Variants of an antibody Fv against a bacterial histidine kinase

The target, a bacterial histidine kinase or one domain of it: MRITDVINHKGSAVVTARPDDDVAHLVGLLTDNNIGAVVVAGAHGDVAGIVGERDVVRALARFGAEVLGMPISAIMTPEVHTCGMDDDLADIAATMTELRIRHIPVLVDGHLAAIVSIGDLVKNRIDQLQSEQEHLVNYLHG

The starting Fv: VH: QVQLVQSGAEVKKPGASVKVSCKAFGYTFIYYDMHWVRQAPGQGLEWVGWIFAYDGATNYAQKFQGRVTMTRDTSISTAYMELSRLRSDDTAVYYCARADGPEWALDIWGQGTMVTVSS VL: DIQMTQSPSSVSASVGDRVTIACRASESISKFLNWYQQRPGKAPQLLIYAADDLQSGVPSRFSGSGSGTDFTLTINSLQPEDFATYYCQQDKGLRWTFGGGTKLEIK

Structure prediction before any mutation:
């Protein structure tokens, strides 16, 4: 299975922020969209980094409330691992596990096209197994 | 190969200023902090301050406030530390060091620049 | 500013020994504590970040522990290349401080 198969199932909408948006804006994006992470996009659609709830919590523990006025780029993970649409799902899942990555941006021709979470990979596997089970049940009854 | 390359050794008289450069290679310079740490001969490490390359924001150790200025030139991926009104006890090796991602540990260090202040 | 106290200031040990180095913060710093190794004439190198996370490429004989105010670096089965000076450093907030260092010498 390839990354494109996961994207076709989940959709390709991606919530992004700019490096100079403040952390308060990030908190709003995470809350309003009920998501754990946001891709930080540069002016040309490039991936500048990734930032999520864990980064905000660590930054609050480290800096206190002053972090809310800091730029997102100050707390984001820069130069993140990315993948392409044709990458093998199992290979990407192994990479994410080995490197402890919860989200991986998907690039097409150097531009952000989607984001995949470890949860998306698990959901895809569960849906695959349920589809295989349903196909077998239909064969036995049909 | 991520690396930091610093300018060469300097000999200065008391009261002068010194400006040390630190050029970054192999990573996206503007998304990291650059720290400066010094070490007097036979002594421990002393944090001087940091600059965030993206917006140029700085924080200095209180001891150096008013004497140190940190700047950067994003077009050549280079950070600078200038220390003014030099005293003999400013004699030290001055290191630049990059803060590592969200953990902010100093994961890549320059080779150090010896600054000697003598009459 | 947060003061970092290292002990001992020096220790003599033999190859194969287990060595522990202590670091105490003047106030709670959670796990915002890093350890560095500096060999004579060299720049420091990061060993451990976030109190107990091993930096890539660092041998597994190094480990860190602690949270709050009391932290420990442990070296199991000391090797000849481990004779160096070790520094703890807190990175809580905007102003950082190093401990005074612990020099590890061959017995």
């Amino acid at each position: 299975m390839r990354i494109t198969d996961v994207i076709n199932h989940k959709g390709s909408a991606v919530v992004t922020a700019r490096p100079d948006d403040d952390v308060a804006h990030l908190v709003g994006l995470l809350t309003d969209n009920n998501i754990g992470a946001v891709v930080v996009a540069g002016a040309h659609g490039d991936v500048a980094g990734i930032v999520g709830e864990r980064d905000v919590v660590r930054a609050l523990a480290r800096f206190g409330a002053e972090v809310l006025g800091m730029p997102i780029s100050a707390i984001m993970t820069p130069e993140v691992h990315t993948c392409g649409m044709d990458d093998d799902l199992a290979d990407i899942a192994a990479t994410m596990t080995e490197l402890r990555i919860r989200h991986i941006p998907v690039l097409v021709d150097g531009h952000l096209a989607a984001i995949v979470s470890i949860g998306d990979l698990v959901k895809n596997r569960i849906d695959q197994l349920q589809s295989e089970q349903e196909h077998l049940v239909n064969y036995l009854h049909g | 190969q991520v690396q930091l390359v610093q300018s060469g050794a300097e000999v200065k008289k008391p009261g002068a200023s010194v400006k040390v450069s630190c050029k970054a290679f192999g990573y996206t310079f503007i998304y990291y902090d650059m720290h400066w740490v010094r070490q007097a001969p036979g002594q421990g490490l002393e944090w001087v301050g940091w600059i965030f390359a993206y917006d140029g924001a700085t924080n200095y150790a209180q001891k150096f406030q008013g004497r140190v200025t940190m700047t950067r030139d994003t077009s050549i991926s280079t950070a600078y530390m200038e220390l003014s009104r030099l005293r003999s006890d400013d004699t030290a090796v001055y290191y630049c060091a990059r803060a590592d991602g969200p953990e902010w540990a100093l994961d890549i260090w320059g080779q150090g620049t010896m600054v000697t202040v003598s009459s | 500013d947060i003061q970092m106290t290292q002990s001992p200031s020096s220790v003599s040990a033999s190859v194969g020994d287990r060595v522990t180095i202590a670091c105490r913060a003047s106030e709670s710093i959670s796990k915002f504590l890093n350890w560095y190794q500096q060999r004579p004439g060299k720049a420091p190198q990061l060993l451990i970040y976030a109190a107990d996370d091993l930096q890539s490429g660092v041998p597994s004989r190094f480990s860190g522990s602690g949270s709050g105010t009391d932290f420990t670096l442990t070296i199991n089965s000391l090797q000849p290349e481990d004779f160096a000076t070790y520094y703890c450093q807190q990175d809580k907030g905007l102003r950082w401080t190093f401990g005074g260092g612990t020099k590890l010498e061959i017995k």

The site combines helix and loop. The light chain gathers around target Ala61, Arg62 and Phe63, with light Asp91 forming a salt bridge to the arginine. The heavy chain covers target Ser73 through Glu79 and a patch around Pro19. Numbering is sequential along each chain, and antibody residues are marked heavy or light. All structures and outcomes here are predictions, with no measurements behind them.

With light Lys92Asp in place, the Fv is predicted to bind far more weakly than the starting design, which remains the current lead. The lysine only grazes target Ala61 and Arg62, and the variant cannot be placed reliably, so contacts do not explain the loss. Perhaps aspartate disturbs CDR-L3, where both flanking residues hold target Arg62.

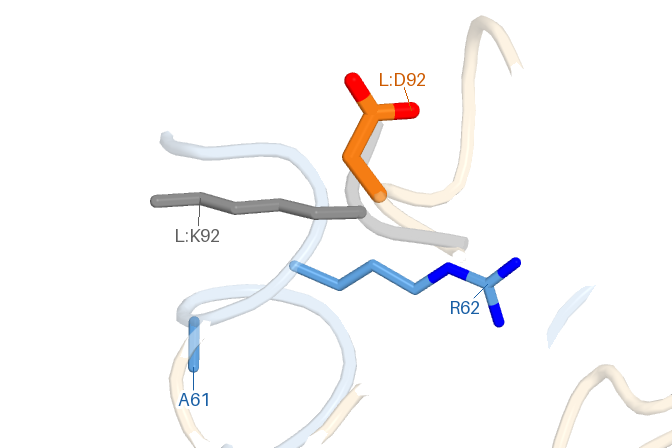
Light Lys92Asp overlaid on the earlier pose near target Ala61 and Arg62, with the old side chain gray, the new one orange and the target blue. The close-ups each come from a single predicted structure, whose polar contacts are dashed; the text goes by what most predictions agree on, which may be fewer bonds.

If the Fv takes light Lys31Asp, it is expected to bind more strongly. The CDR-L1 lysine has no stable partner, whereas aspartate forms a salt bridge to target Arg58. Replacing a like charge with an opposite one probably accounts for the gain, and this variant becomes the current lead.

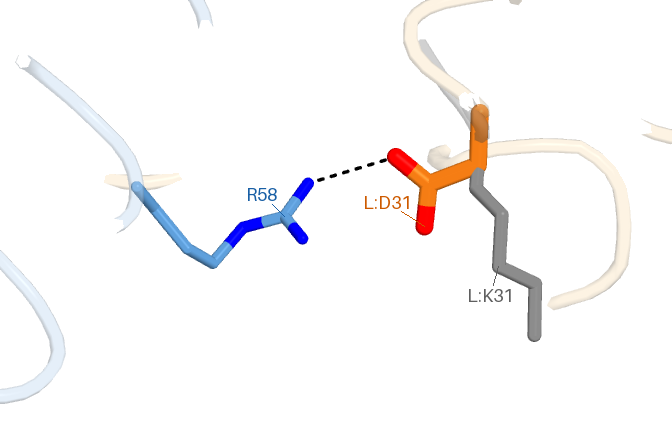
Light Lys31Asp with target Arg58.

Heavy Pro102Asn signals a possible loss of affinity in the model. Both residues lie against target Thr77, and asparagine even adds a hydrogen bond to it. That bond may not repay the cost of stripping water from an amide and freeing a CDR-H3 backbone that proline restrains. Proline stays.

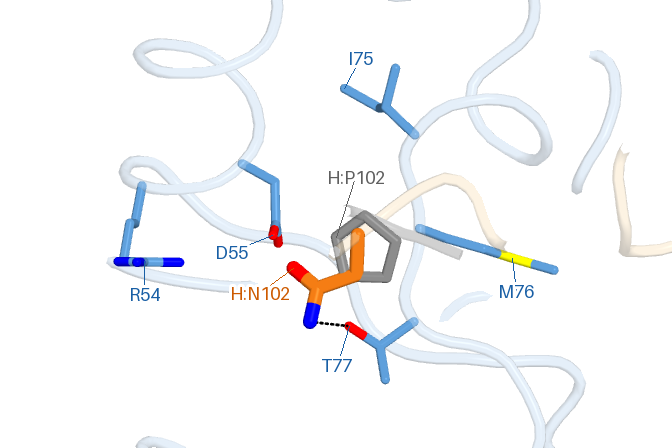
Heavy Pro102Asn with target Arg54, Asp55, Ile75, Met76 and Thr77.

For light Gly93Glu, the computed effect on binding is strongly unfavorable. Glycine makes a main-chain hydrogen bond to the backbone of target Arg62, while the glutamate variant has no dependable pose. So close an approach may leave no room for a side chain, or need a conformation that glycine adopts most easily. The change is dropped.

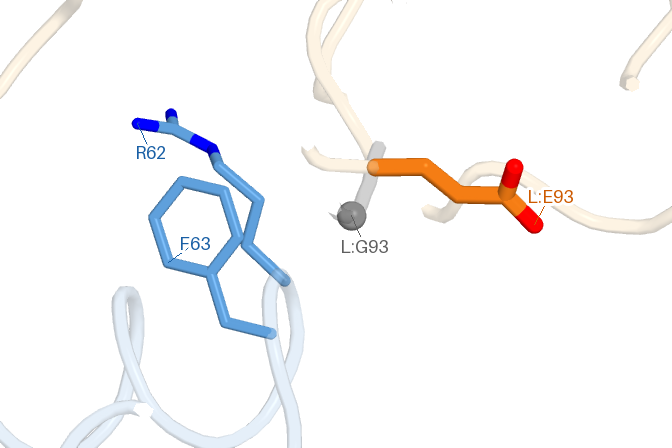
Light Gly93Glu with target Arg62 and Phe63.

With light Leu94Phe, the modelled Fv outbinds the current lead. Leucine reaches only target Phe63; phenylalanine keeps that contact and extends to Glu66 and Met70, while heavy Phe52 picks up target Pro71. The larger ring seems to cover this partly hydrophobic surface better, and it is carried forward alongside light Asp31.

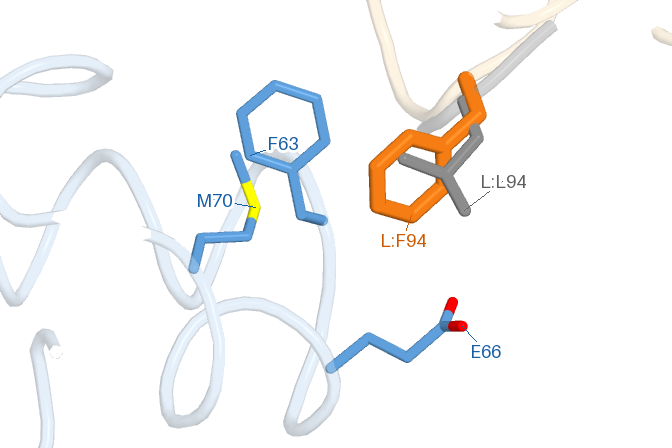
Light Leu94Phe with target Phe63, Glu66 and Met70.

If heavy Met34Ile is added, predicted binding is about as strong. Neither side chain at this CDR-H1 position engages the target, and heavy Phe52 loses target Pro71 at no evident cost. The current lead stands.

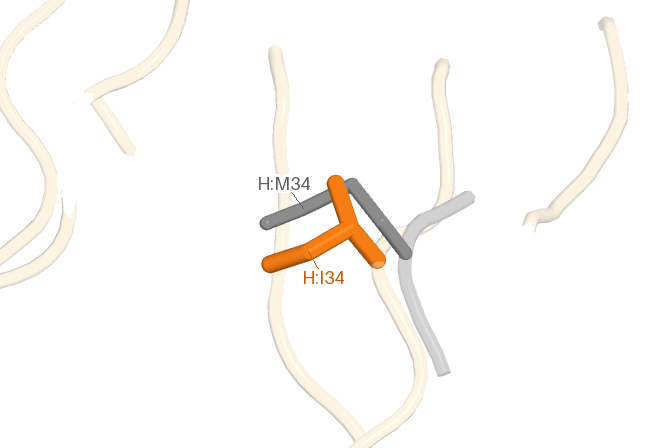
Heavy Met34Ile, with no target residue near enough to draw.

Heavy Phe52Asn looks to leave computed affinity much as it is. The CDR-H2 ring rests on target Pro71, Ser73 and Ala74, whereas asparagine merely brushes Ala74. Either that packing is worth little, or a new hydrogen bond from heavy Tyr32 to target Glu79 compensates. Phenylalanine is retained.

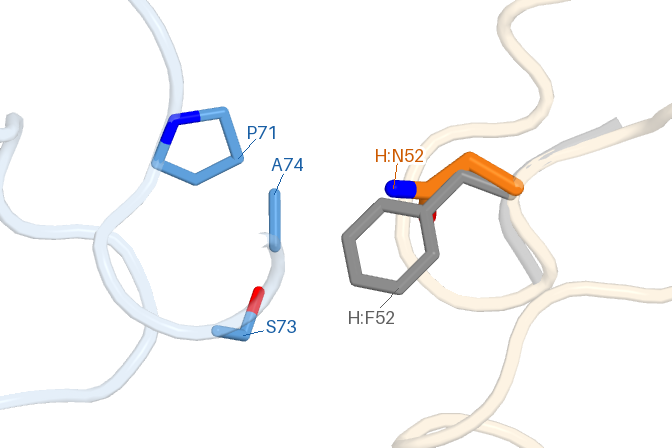
Heavy Phe52Asn with target Pro71, Ser73 and Ala74.

For heavy Tyr31Lys, the predicted effect is a large loss of binding. This CDR-H1 tyrosine spans target Pro19, Ala48, Ser73 and Met76, and with lysine no convincing complex emerges. A flexible, charged chain is probably a poor substitute for a broad ring on this mostly nonpolar patch. Tyrosine stays.

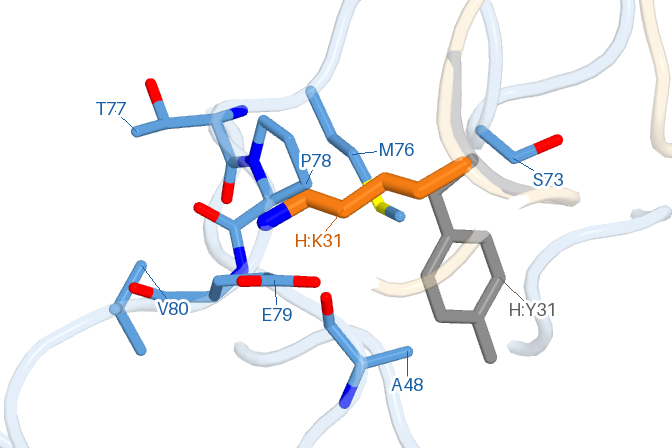
Heavy Tyr31Lys overlaid on the earlier pose, with target Ala48, Ser73 and Met76 through Val80.

With heavy Gly101Ile in place, the Fv is predicted to underperform the current lead. Glycine skims target Ala74, Ile75, Met76 and Pro78. Isoleucine settles against Ile75, but other contacts shift: heavy Tyr31 trades target Pro19 for Pro78, heavy Phe52 loses target Pro71, and heavy Tyr32 gains a hydrogen bond to target Glu79. Bulk in CDR-H3 may push the neighboring loops out of position, and the change is set aside.

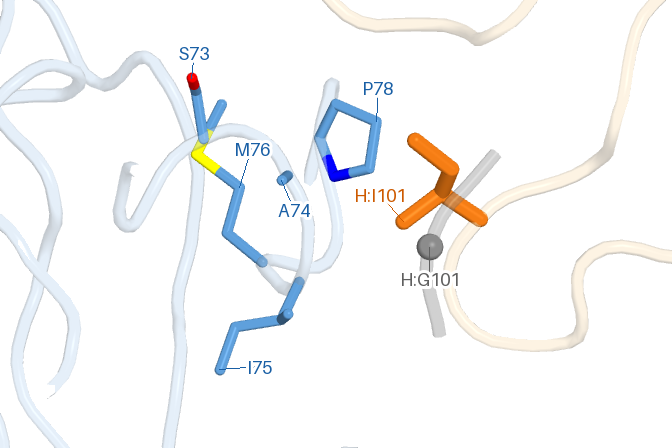
Heavy Gly101Ile with target Ser73 through Met76 and Pro78.

If the Fv takes heavy Asp33Phe, it is expected to bind more tightly. The CDR-H1 aspartate makes no lasting contact, while phenylalanine sits against target Ala74, and heavy Pro102 gains target Ile75. A nonpolar ring plausibly suits the alanine methyl better than a carboxylate does. This step gives the new current lead.

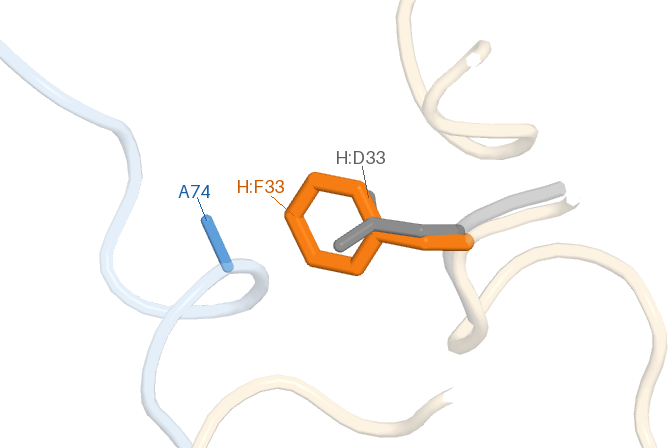
Heavy Asp33Phe with target Ala74.

Light Ser30Leu registers as probably neutral for predicted affinity. Leucine reaches target Ala61, where serine has no regular contact, and heavy Thr28 adds packing against target Glu79. However, the salt bridge from light Asp53 to target Arg100 disappears. These effects may cancel, and serine stays.

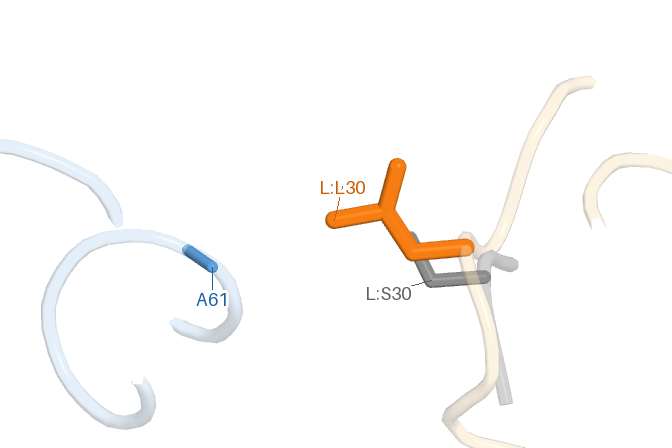
Light Ser30Leu with target Ala61.

For heavy Met34Ile, now tried beside heavy Phe33, the computed effect is again neutral. Neither residue holds the target, and the change is not kept. Light Asp53 loses target Arg100 here too, which suggests that this bridge contributes little.

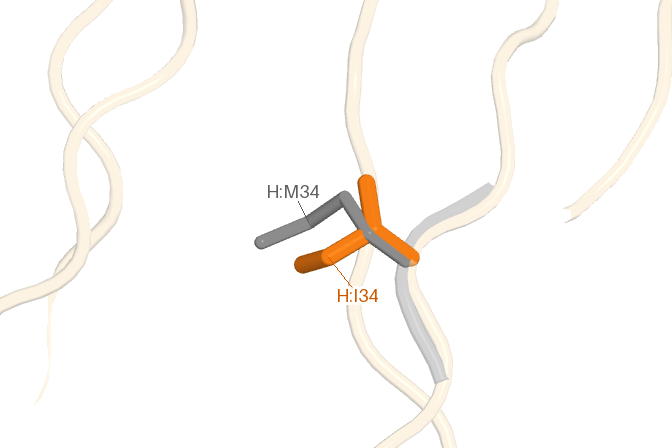
Heavy Met34Ile, again with no target residue within drawing range.

With heavy Tyr54Phe, the modelled Fv roughly matches the current lead. The CDR-H2 ring still lies on target Pro19 and Asp20 and now meets Ser73 as well. The hydroxyl seems dispensable, but removing it brings no advantage, and tyrosine remains.

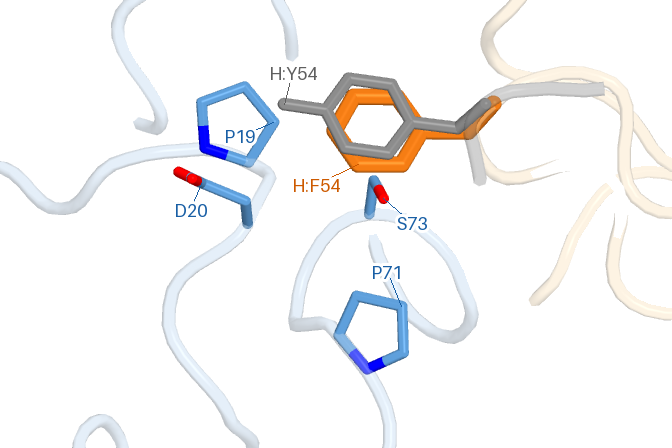
Heavy Tyr54Phe with target Pro19, Asp20, Pro71 and Ser73.

If light Ala50Val is introduced, binding is predicted to be about as strong. Both CDR-L2 residues only graze target Arg58, so the extra methyl groups apparently find nothing useful to cover. Alanine stays.

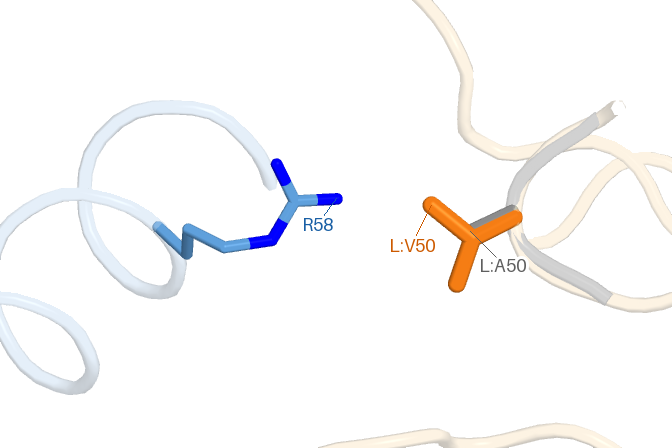
Light Ala50Val with target Arg58.

Heavy Tyr27Asn points to little change in computed affinity. A marginal contact with target Glu79 goes, while heavy Tyr31 gains target Ser73 and Pro78. The ring at heavy 27 seems peripheral to the interface, and the current lead is unchanged.

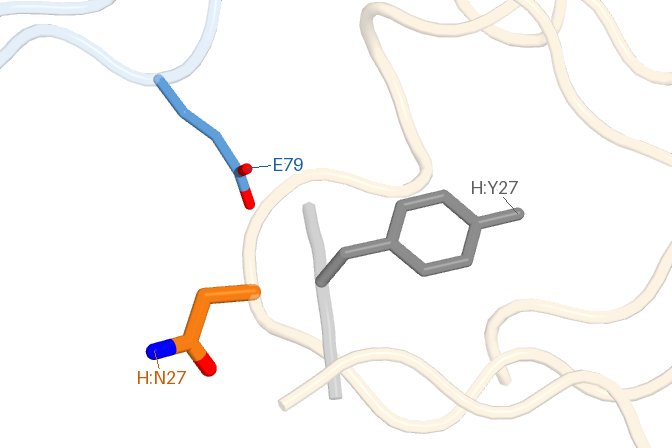
Heavy Tyr27Asn with target Glu79.

For heavy Thr28Lys, the predicted effect on binding is neutral. Threonine hydrogen-bonds to target Glu79 through both backbone and side chain. Lysine bonds instead to the backbone of target Val47, and heavy Tyr32 loses its packing against target Glu79. One polar attachment may simply replace another, and threonine is kept.

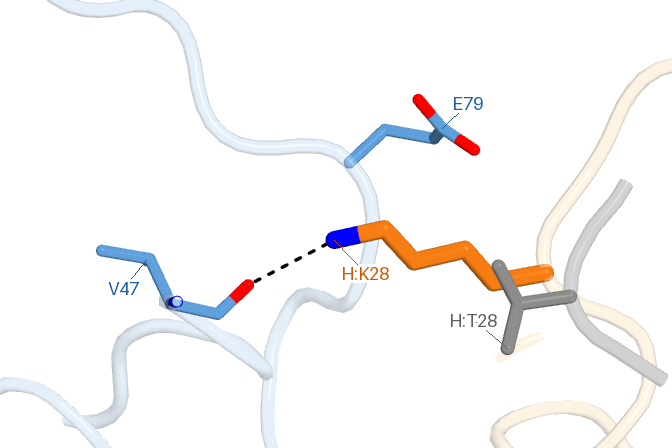
Heavy Thr28Lys with target Val47 and Glu79.

The best design overall carries light Lys31Asp + light Leu94Phe + heavy Asp33Phe. It has a confidently modelled interface and is predicted to bind far better than the start.

Its sequence: VH: QVQLVQSGAEVKKPGASVKVSCKAFGYTFIYYFMHWVRQAPGQGLEWVGWIFAYDGATNYAQKFQGRVTMTRDTSISTAYMELSRLRSDDTAVYYCARADGPEWALDIWGQGTMVTVSS VL: DIQMTQSPSSVSASVGDRVTIACRASESISDFLNWYQQRPGKAPQLLIYAADDLQSGVPSRFSGSGSGTDFTLTINSLQPEDFATYYCQQDKGFRWTFGGGTKLEIK

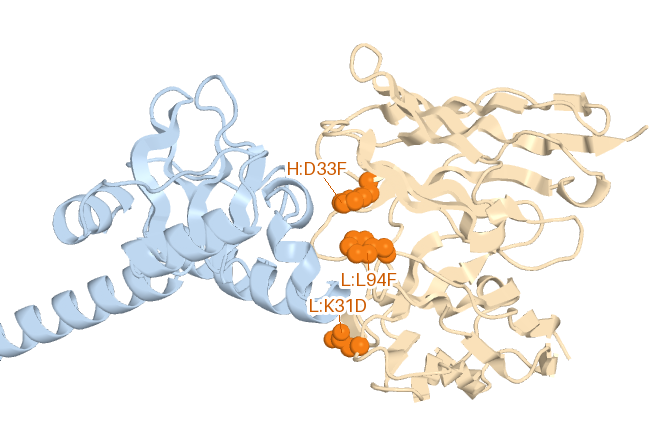
The whole final complex, with the target pale blue, the Fv pale orange and the side chains that differ from the start as orange spheres.

The predictions favor acidic residues facing the target's helical arginines, with light Asp31 at Arg58 and the untested light Asp91 at Arg62. They also favor aromatic rings on the nonpolar patches: light Phe94 on target Phe63 and Met70, heavy Phe33 on target Ala74, and heavy Tyr31 across target Pro19, Ala48 and Met76. Where the loops run close to the target, they prefer glycine at light 93 and heavy 101, and proline at heavy 102.

Heavy 27, 28, 34, 52 and 54 and light 30 and 50 tolerate the changes tried without predicted gain. What the predictions discourage is bulk at the two glycines, asparagine for the proline, lysine in place of heavy Tyr31, and acid at light 92 or 93. A nearby arginine is not enough to make a negative charge favorable; the added acid that helps here is the one positioned to form a salt bridge.